# Fitting a nanobody to a *Lactobacillus helveticus* mucin binding domain

The target, a mucin binding domain-containing protein from *Lactobacillus helveticus*: MAETSENPETETQEAVINFIDLDQNGKQLTSSGVLRGMPGESINDLYSSEIPLKVIKKAGYKVVFNNFDIPGVTQRFSNNKVMIQIFTIGLSKKDSTEGNN

The starting binder, a nanobody: QVQLQESGGGLVQAGGSLRLSCAVSGSISSLNMFDWYRQAPGKQRELVASLFPRGGTQYADSVKGRFTITRDNAKNTVYLQMNSLKPEDTAVYYCHALRYYRNSGGKPDHYWGQGTQVTVSS

Structure prediction before any mutation:
Amino acid sequence: MAETSENPETETQEAVINFIDLDQNGKQLTSSGVLRGMPGESINDLYSSEIPLKVIKKAGYKVVFNNFDIPGVTQRFSNNKVMIQIFTIGLSKKDSTEGNN
Amino acid sequence: QVQLQESGGGLVQAGGSLRLSCAVSGSISSLNMFDWYRQAPGKQRELVASLFPRGGTQYADSVKGRFTITRDNAKNTVYLQMNSLKPEDTAVYYCHALRYYRNSGGKPDHYWGQGTQVTVSS
């Protein structure tokens, strides 16, 4: 069977990186929008979080976690067309009293 | 030490429901965020649901409206309620948690459970 005759656009994998305000119950500050790539390709080669993070940090936020750094989770486009990949960068304001430990 | 242990997996017919549990040893209040991931054979481990510190949630599009992540602090447990299950939901499901520190320059601590198998038959 000629599997290559399927719609080529459905062979790409989709991913999104969400920038989340942890002080506002996960409200989305911004996102990468839908990123598309072939399975196995590096997401970091297509999108740099550094640019939106520079703006967000100037607004007084600090990075609390970045799920590109999570052990056991790959930062590459998957081969699962059923599920869009979601990566999360969690942010909090530097002078927030909510984050005192 | 914090440890996570999943349970509640099993074999279920398409259209059925399961509730996964993630029991936390130690204090659940020391953990800031919880996720469920899943990994099907031959696939990469991918995010299914997240529960943020103040109760906000995030879901993969393929499970929105069908799955719900919750926590019960009194029971030291995080749940994934899975309704309207489909064969493509078949996977090993992993509980993941984060601990992060306000005054630390270090990276967050990550915790994983061992996984629980969910098999959805047609």

Our site spans strands and loops. The binder's CDRs meet target Leu22, Asn25, Val64, Phe65 and Ile70, while its framework reaches Val73 and the Ser78–Asn80 loop. Numbering is sequential along each chain, rather than by an antibody scheme.

Every verdict on binding comes from a computed interface, so neither structures nor outcomes are measured. We mutate only the binder, and compare each design with the best so far, the reference.

## 1. Tyr101→His

We begin in CDR3, where Tyr101 has no steady contact with the target. Histidine here is predicted to diminish binding. No reliable pose emerges, and the contacts don't tell us why.

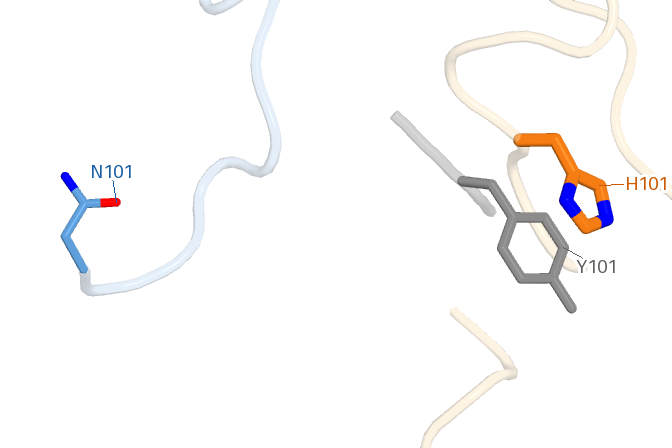
Tyr101→His near target Asn101, with the old side chain gray, the new one orange and target residues blue. Here and below, any dashes link polar atoms that lie close in one sampled model; the discussion ignores those that don't recur across predictions.

## 2. Pro53→Leu

Pro53, in CDR2, also lacks a lasting contact. Replacing it with leucine is predicted to be strongly deleterious, and the complex cannot be placed with confidence. Proline restricts the backbone, so it may hold this loop in shape.

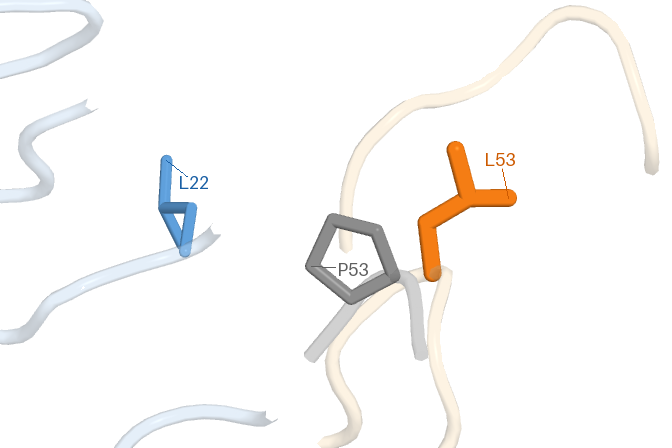
Pro53→Leu laid onto the reference pose, near target Leu22.

## 3. Gly55→Leu

Gly55, in CDR2, makes a backbone hydrogen bond to target Asn25. With leucine, the design is predicted to bind far more weakly, and its pose is uncertain. This turn may need a backbone shape that glycine adopts more easily.

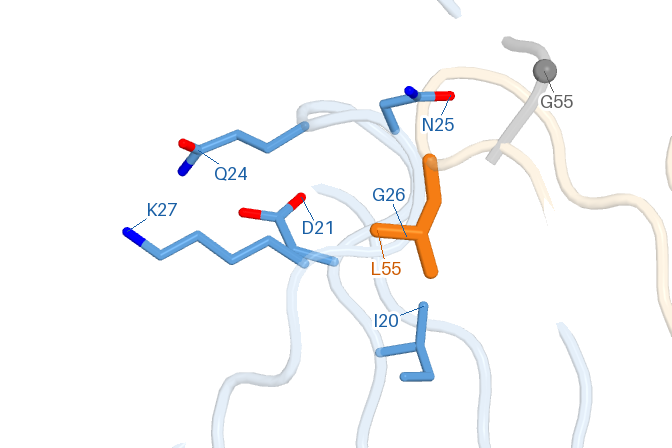
Gly55→Leu laid onto the reference pose, near target Gln24, Asn25 and Gly26.

## 4. Gly56→Lys

Next door, Gly56 also bonds to target Asn25 through its backbone. Lysine is predicted to boost binding, and this design becomes the reference.

Lys56 hydrogen-bonds to the backbone of target Asn25 and Gly26, and the pose shifts. Binder Phe52 gains packing on target Phe65, and binder Gln44 adds backbone bonds to target Asn79 and Asn80. Binder Arg38 loses its packing and Glu46 its hydrogen bonds. The benefit may owe as much to this resettling as to lysine's own bonds.

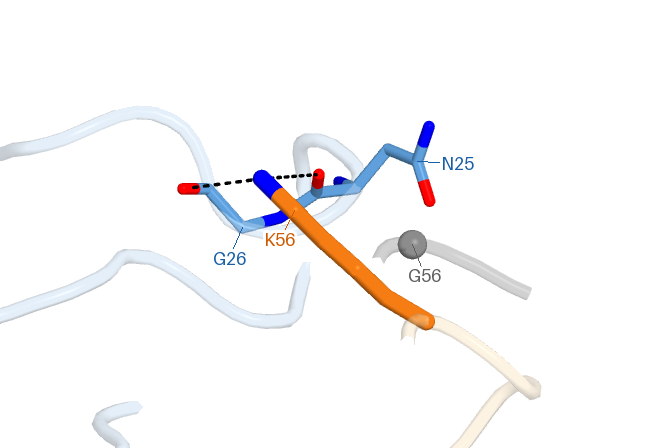
Gly56→Lys with target Asn25 and Gly26.

## 5. Met33→Gln, Pro53→Gly, His110→Gln

In the reference, Met33 of CDR1 and Pro53 both rest on target Phe65, while His110 of CDR3 lies against target Ile70 and Pro71. These mutations are predicted to diminish binding sharply, leaving no dependable pose. All three alter residues touching nonpolar surface, but we cannot divide the blame.

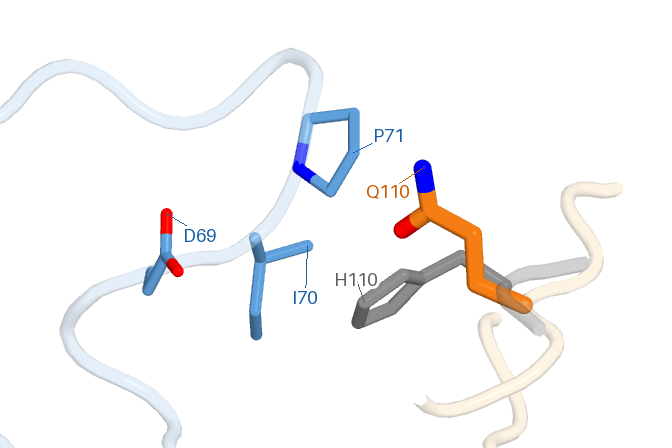
His110→Gln laid onto the reference pose, near target Asp69, Ile70 and Pro71.

## 6. Pro53→Thr, Lys56→Ser, Tyr100→Phe

Here we change Pro53, on target Phe65; Lys56, bonded to target Asn25 and Gly26; and CDR3's Tyr100, which touches target Val63 and Val64 and bonds to the Val63 backbone. The combination is predicted to bind much more weakly, with no clear placement. Losing the proline, lysine's reach or tyrosine's hydroxyl could each contribute.

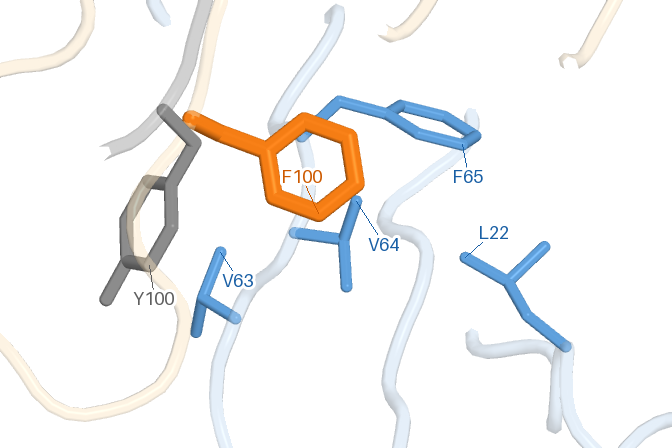
Tyr100→Phe laid onto the reference pose, near target Leu22, Val63, Val64 and Phe65.

## 7. Tyr59→Trp

Tyr59, in CDR2, makes no consistent target contact. The larger tryptophan is predicted to be deleterious. It only grazes target Ile86, while binder Arg54 loses a salt bridge to target Asp23, and binder Lys56 and Tyr100 each lose a hydrogen bond. The extra bulk may unsettle the surrounding fit.

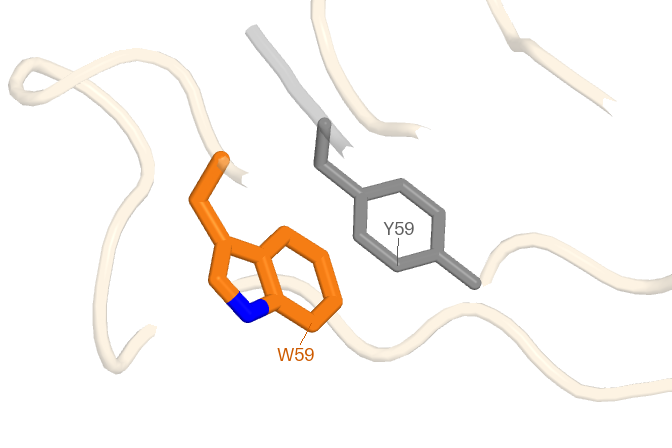
Tyr59→Trp, with no target residue close enough to be drawn.

## 8. Tyr100→Asn

Now we change only Tyr100, whose ring lies on target Val63 and Val64. Asparagine is predicted to diminish binding greatly, and no trustworthy pose remains. In this background, the small amide apparently cannot replace what tyrosine supplies.

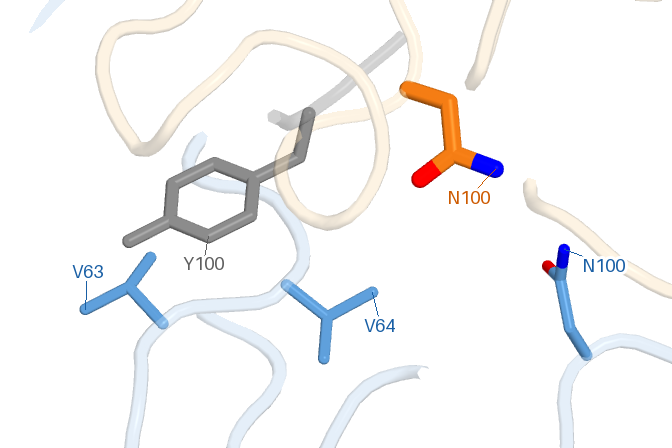
Tyr100→Asn with target Val63, Val64 and Asn100.

## 9. Lys56→Gly, Tyr100→Asn, Tyr101→His

This design changes Lys56, bonded to target Asn25 and Gly26; Tyr100, on target Val63 and Val64; and Tyr101, which has no steady partner. It is predicted to bind far more tightly. All three mutations carry into the new reference, restoring the original glycine at 56.

Binder Asn100 hydrogen-bonds to the backbone of target Val64, while Gly56 and His101 hold no lasting contacts. Binder Pro53 gains packing on target Val64, and binder Arg54 bonds to target Ser92.

Notice that both CDR3 mutations were predicted to be deleterious singly, in their earlier backgrounds. The loops may settle differently when these changes come together, so no single mutation earns the credit.

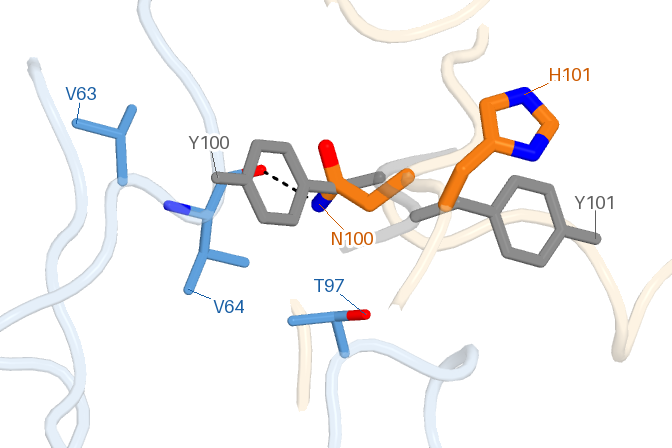
Tyr100→Asn and Tyr101→His with target Val63, Val64 and Thr97.

## 10. Leu31→Tyr, Met33→Val, His110→Arg

Leu31, in CDR1, brushes target Gly99 and Asn100. Met33 sits on target Phe65, and His110 on target Ile70 and Pro71. Mutating the three is predicted to be highly deleterious.

Tyr31 finds no stable partner, Val33 still touches Phe65, and Arg110 keeps Ile70 while bonding to the backbone of target Asn66. But the pose moves, and binder Pro53 and Asn100 both lose target Val64, which may outweigh the new bond.

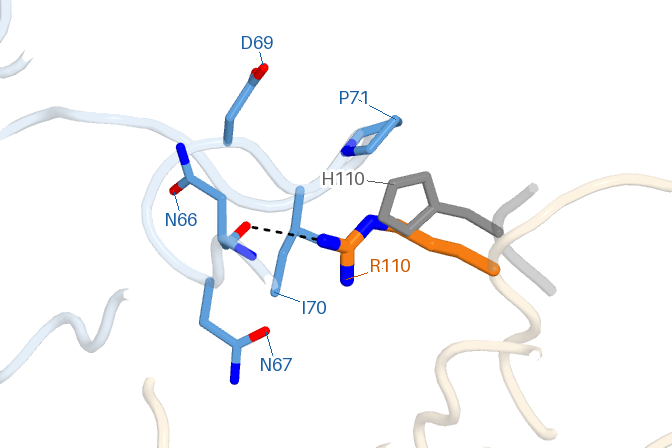
His110→Arg with target Asn66, Ile70 and Pro71.

## 11. Met33→Gln

We now isolate Met33 and its contact with target Phe65. With glutamine, the design is predicted to bind far more weakly and has no convincing pose. The side chains are similar in length, so a polar amide probably suits that aromatic ring poorly.

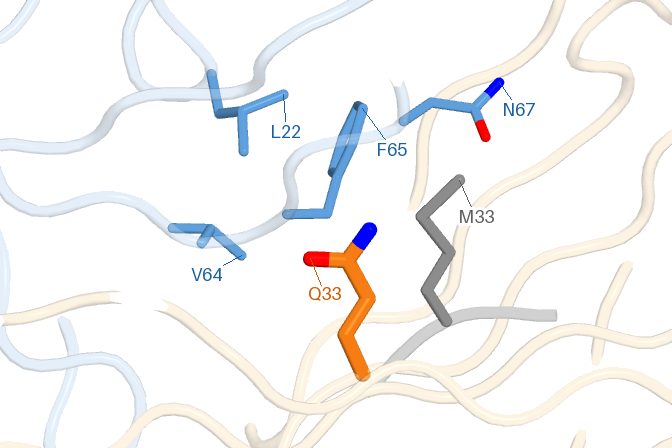
Met33→Gln with target Leu22, Val64, Phe65 and Asn67.

## 12. Leu31→Gln, Arg54→Asn, Gly55→Asn

Leu31 lightly touches target Gly99 and Asn100, and Gly55 now has no steady contact. Arg54, in CDR2, pairs with target Asp23 and bonds to Ser92, though it lies near the like-charged Lys94. Together, these mutations are predicted to diminish binding severely. The pose is unresolved. Replacing Gly55 is a suspect, given design 3, but is not isolated here.

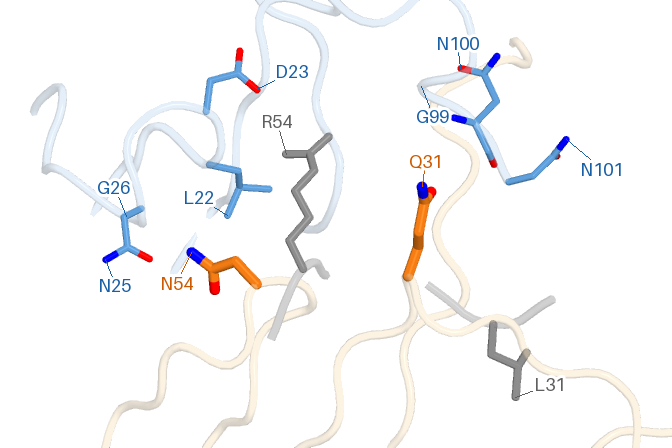
Arg54→Asn and Leu31→Gln with target Asp23, Asn25, Gly99 and Asn100.

## 13. Arg54→Val

What if we change only Arg54, with its links to target Asp23 and Ser92? Valine is predicted to be neutral, so the reference stays.

Val54 just brushes target Leu22. Binder Asn100 takes up packing on target Val64 as Pro53 loses it, and binder Arg102 meets target Ser96. The salt bridge seems dispensable, perhaps because removing arginine also relieves repulsion from target Lys94.

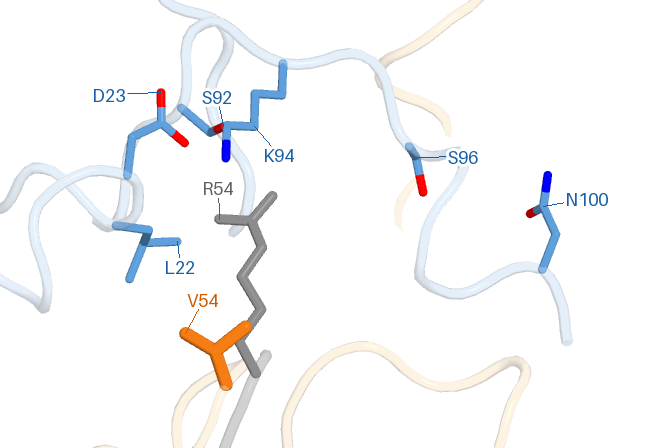
Arg54→Val with target Leu22, Asp23, Ser92 and Lys94.

## 14. Met33→Phe

Back at Met33, we offer target Phe65 an aromatic partner. This mutation is predicted to be strongly deleterious, with no reliable pose. Taken with glutamine, it suggests that the position needs methionine's slim, flexible shape as well as its nonpolar character.

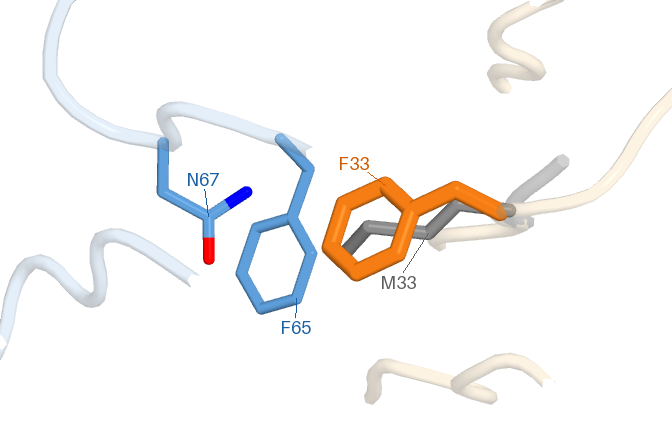
Met33→Phe laid onto the reference pose, near target Phe65 and Asn67.

## 15. Ser50→Arg

Ser50, in CDR2, makes only glancing contact with target Asn67. The arginine design is predicted to bind much more weakly, and its placement is uncertain. There may be too little room for a long, charged side chain.

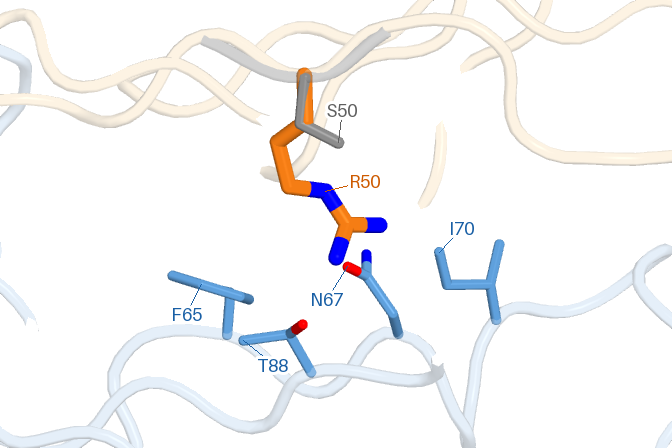
Ser50→Arg laid onto the reference pose, near target Phe65, Asn67, Ile70 and Thr88.

## 16. Asp35→Asn

Asp35, in CDR1, skims target Asn67 and Ile70. Swapping acid for amide is predicted to be beneficial, and we carry it forward in a new reference.

Binder Asn35 and Ser50 both now hydrogen-bond to target Asn67, and binder Gln44 adds contacts with target Asn79. Binder Pro53 lets go of target Val64, and Arg54 of target Ser92. Asparagine can donate as well as accept hydrogen bonds, and probably costs less than a charge to bury beside Ile70.

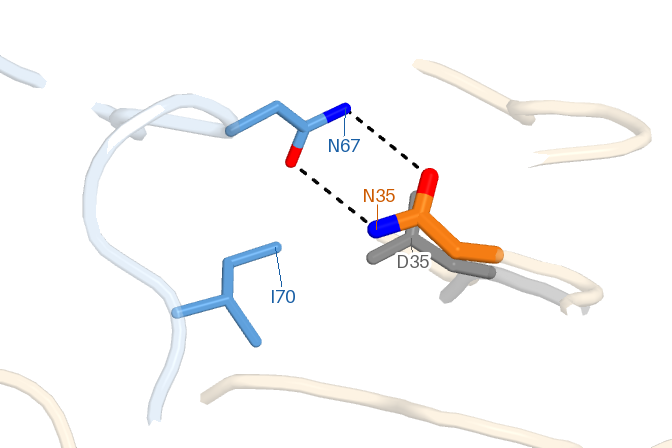
Asp35→Asn with target Asn67 and Ile70.

## 17. Ser29→Lys, Phe52→Val, Asn100→Arg

Ser29, in CDR1, has no regular partner. Phe52, in CDR2, lies against target Ile20, Phe65 and Thr88, and binder Asn100 bonds to the target's Val64 backbone. The trio is predicted to diminish binding drastically, leaving no credible pose. Shrinking the ring or losing that bond could explain it, though neither is tested alone.

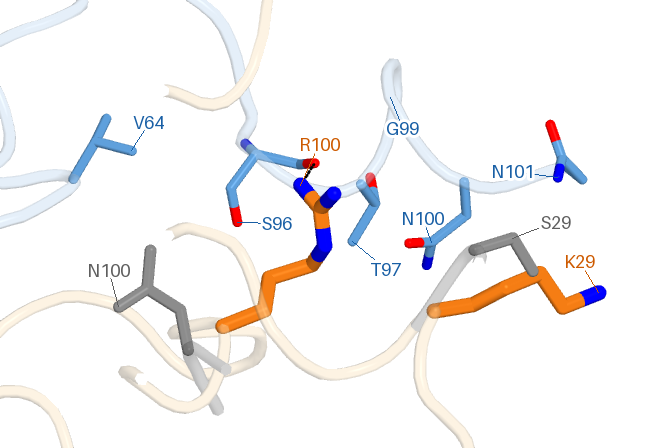
Asn100→Arg and Ser29→Lys with target Val64, Ser96, Thr97 and Asn100.

## 18. Asn35→Thr, Arg54→Tyr, Arg102→Tyr

Asn35 bonds to target Asn67, Arg54 to target Leu22 and Asp23, and CDR3's Arg102 forms a salt bridge with target Asp95. Replacing all three is predicted to be neutral, and we keep the reference.

Thr35 has no steady contact, and binder Ser50 and Asn100 lose their hydrogen bonds. In exchange, Tyr54 rests on target Leu22, Asn25 and Gly26. Tyr102 lies against target Lys62, Val64 and Ser96, and bonds to the Lys94 and Ser96 backbone. Binder Gln58 and Asn103 also gain bonds. The gains and losses seem to cancel.

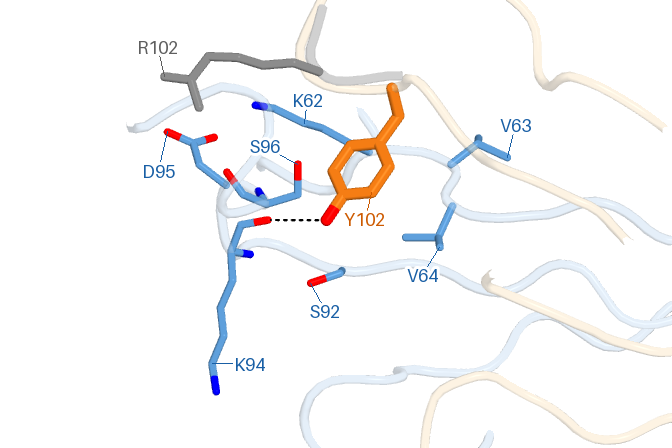
Arg102→Tyr with target Lys62, Val64, Lys94 and Ser96, the old binder laid onto the new pose.

## 19. Ser29→Asn

Ser29 has no persistent contact with the target. Asparagine is predicted to leave binding essentially unchanged, and the reference stands. Asn29 finds no steady partner either, so this position probably lies outside the working interface.

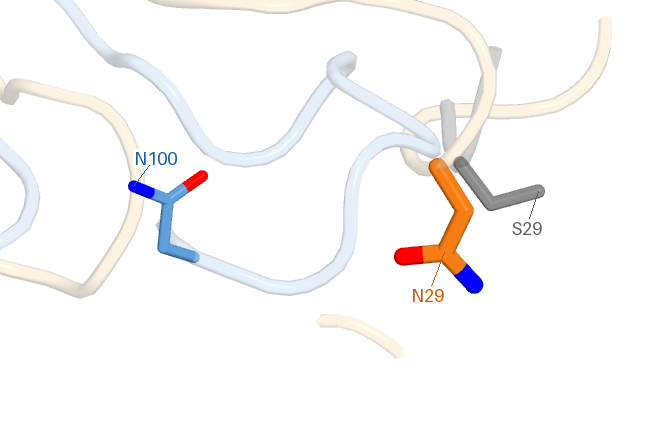
Ser29→Asn near target Asn100.

## What this target wants

The best is design 16, with this sequence: QVQLQESGGGLVQAGGSLRLSCAVSGSISSLNMFNWYRQAPGKQRELVASLFPRGGTQYADSVKGRFTITRDNAKNTVYLQMNSLKPEDTAVYYCHALRNHRNSGGKPDHYWGQGTQVTVSS

It carries Asp35→Asn, Tyr100→Asn and Tyr101→His. Its modelled interface is confident, and it is predicted to bind far more tightly than the starting design.

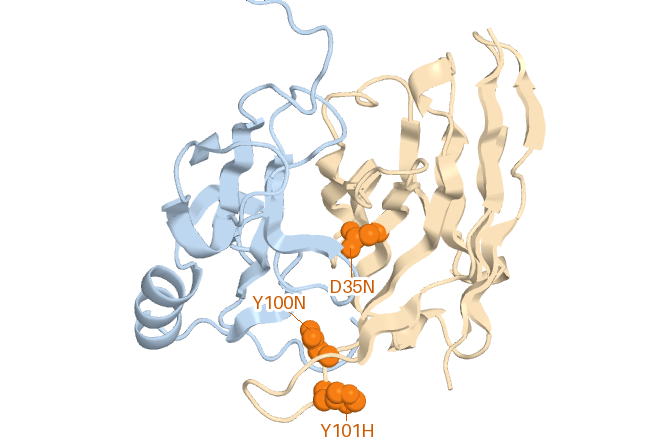
The whole final complex, target pale blue and binder pale orange, with side chains that differ from the start as orange spheres.

The predictions favor nonpolar cover for target Phe65, supplied by binder Met33, Phe52, Pro53 and Leu98. The evidence is clearest for keeping methionine at 33 and proline at 53. Binder Tyr37, His96, His110 and Trp112 cover the target's Ile70, Pro71 and Val73 patch, while framework residues 42–44 hold the loop around target Asn79, though these contacts are never tested singly.

Between the nonpolar patches, the predictions favor small, neutral hydrogen-bonding side chains: binder Asn35 and Ser50 for target Asn67. Binder Asn100 suits the target's Val64 backbone, but is favored only in the company of His101 and Gly56.

Binder positions 29 and 54 appear more forgiving. What the predictions disfavor is a polar amide or aromatic ring at 33, an acid at 35, arginine at 50, leucine at 53 or 55, and tryptophan at 59. And because a mutation's predicted effect can depend on its neighbors, CDR2 and CDR3 are best judged together.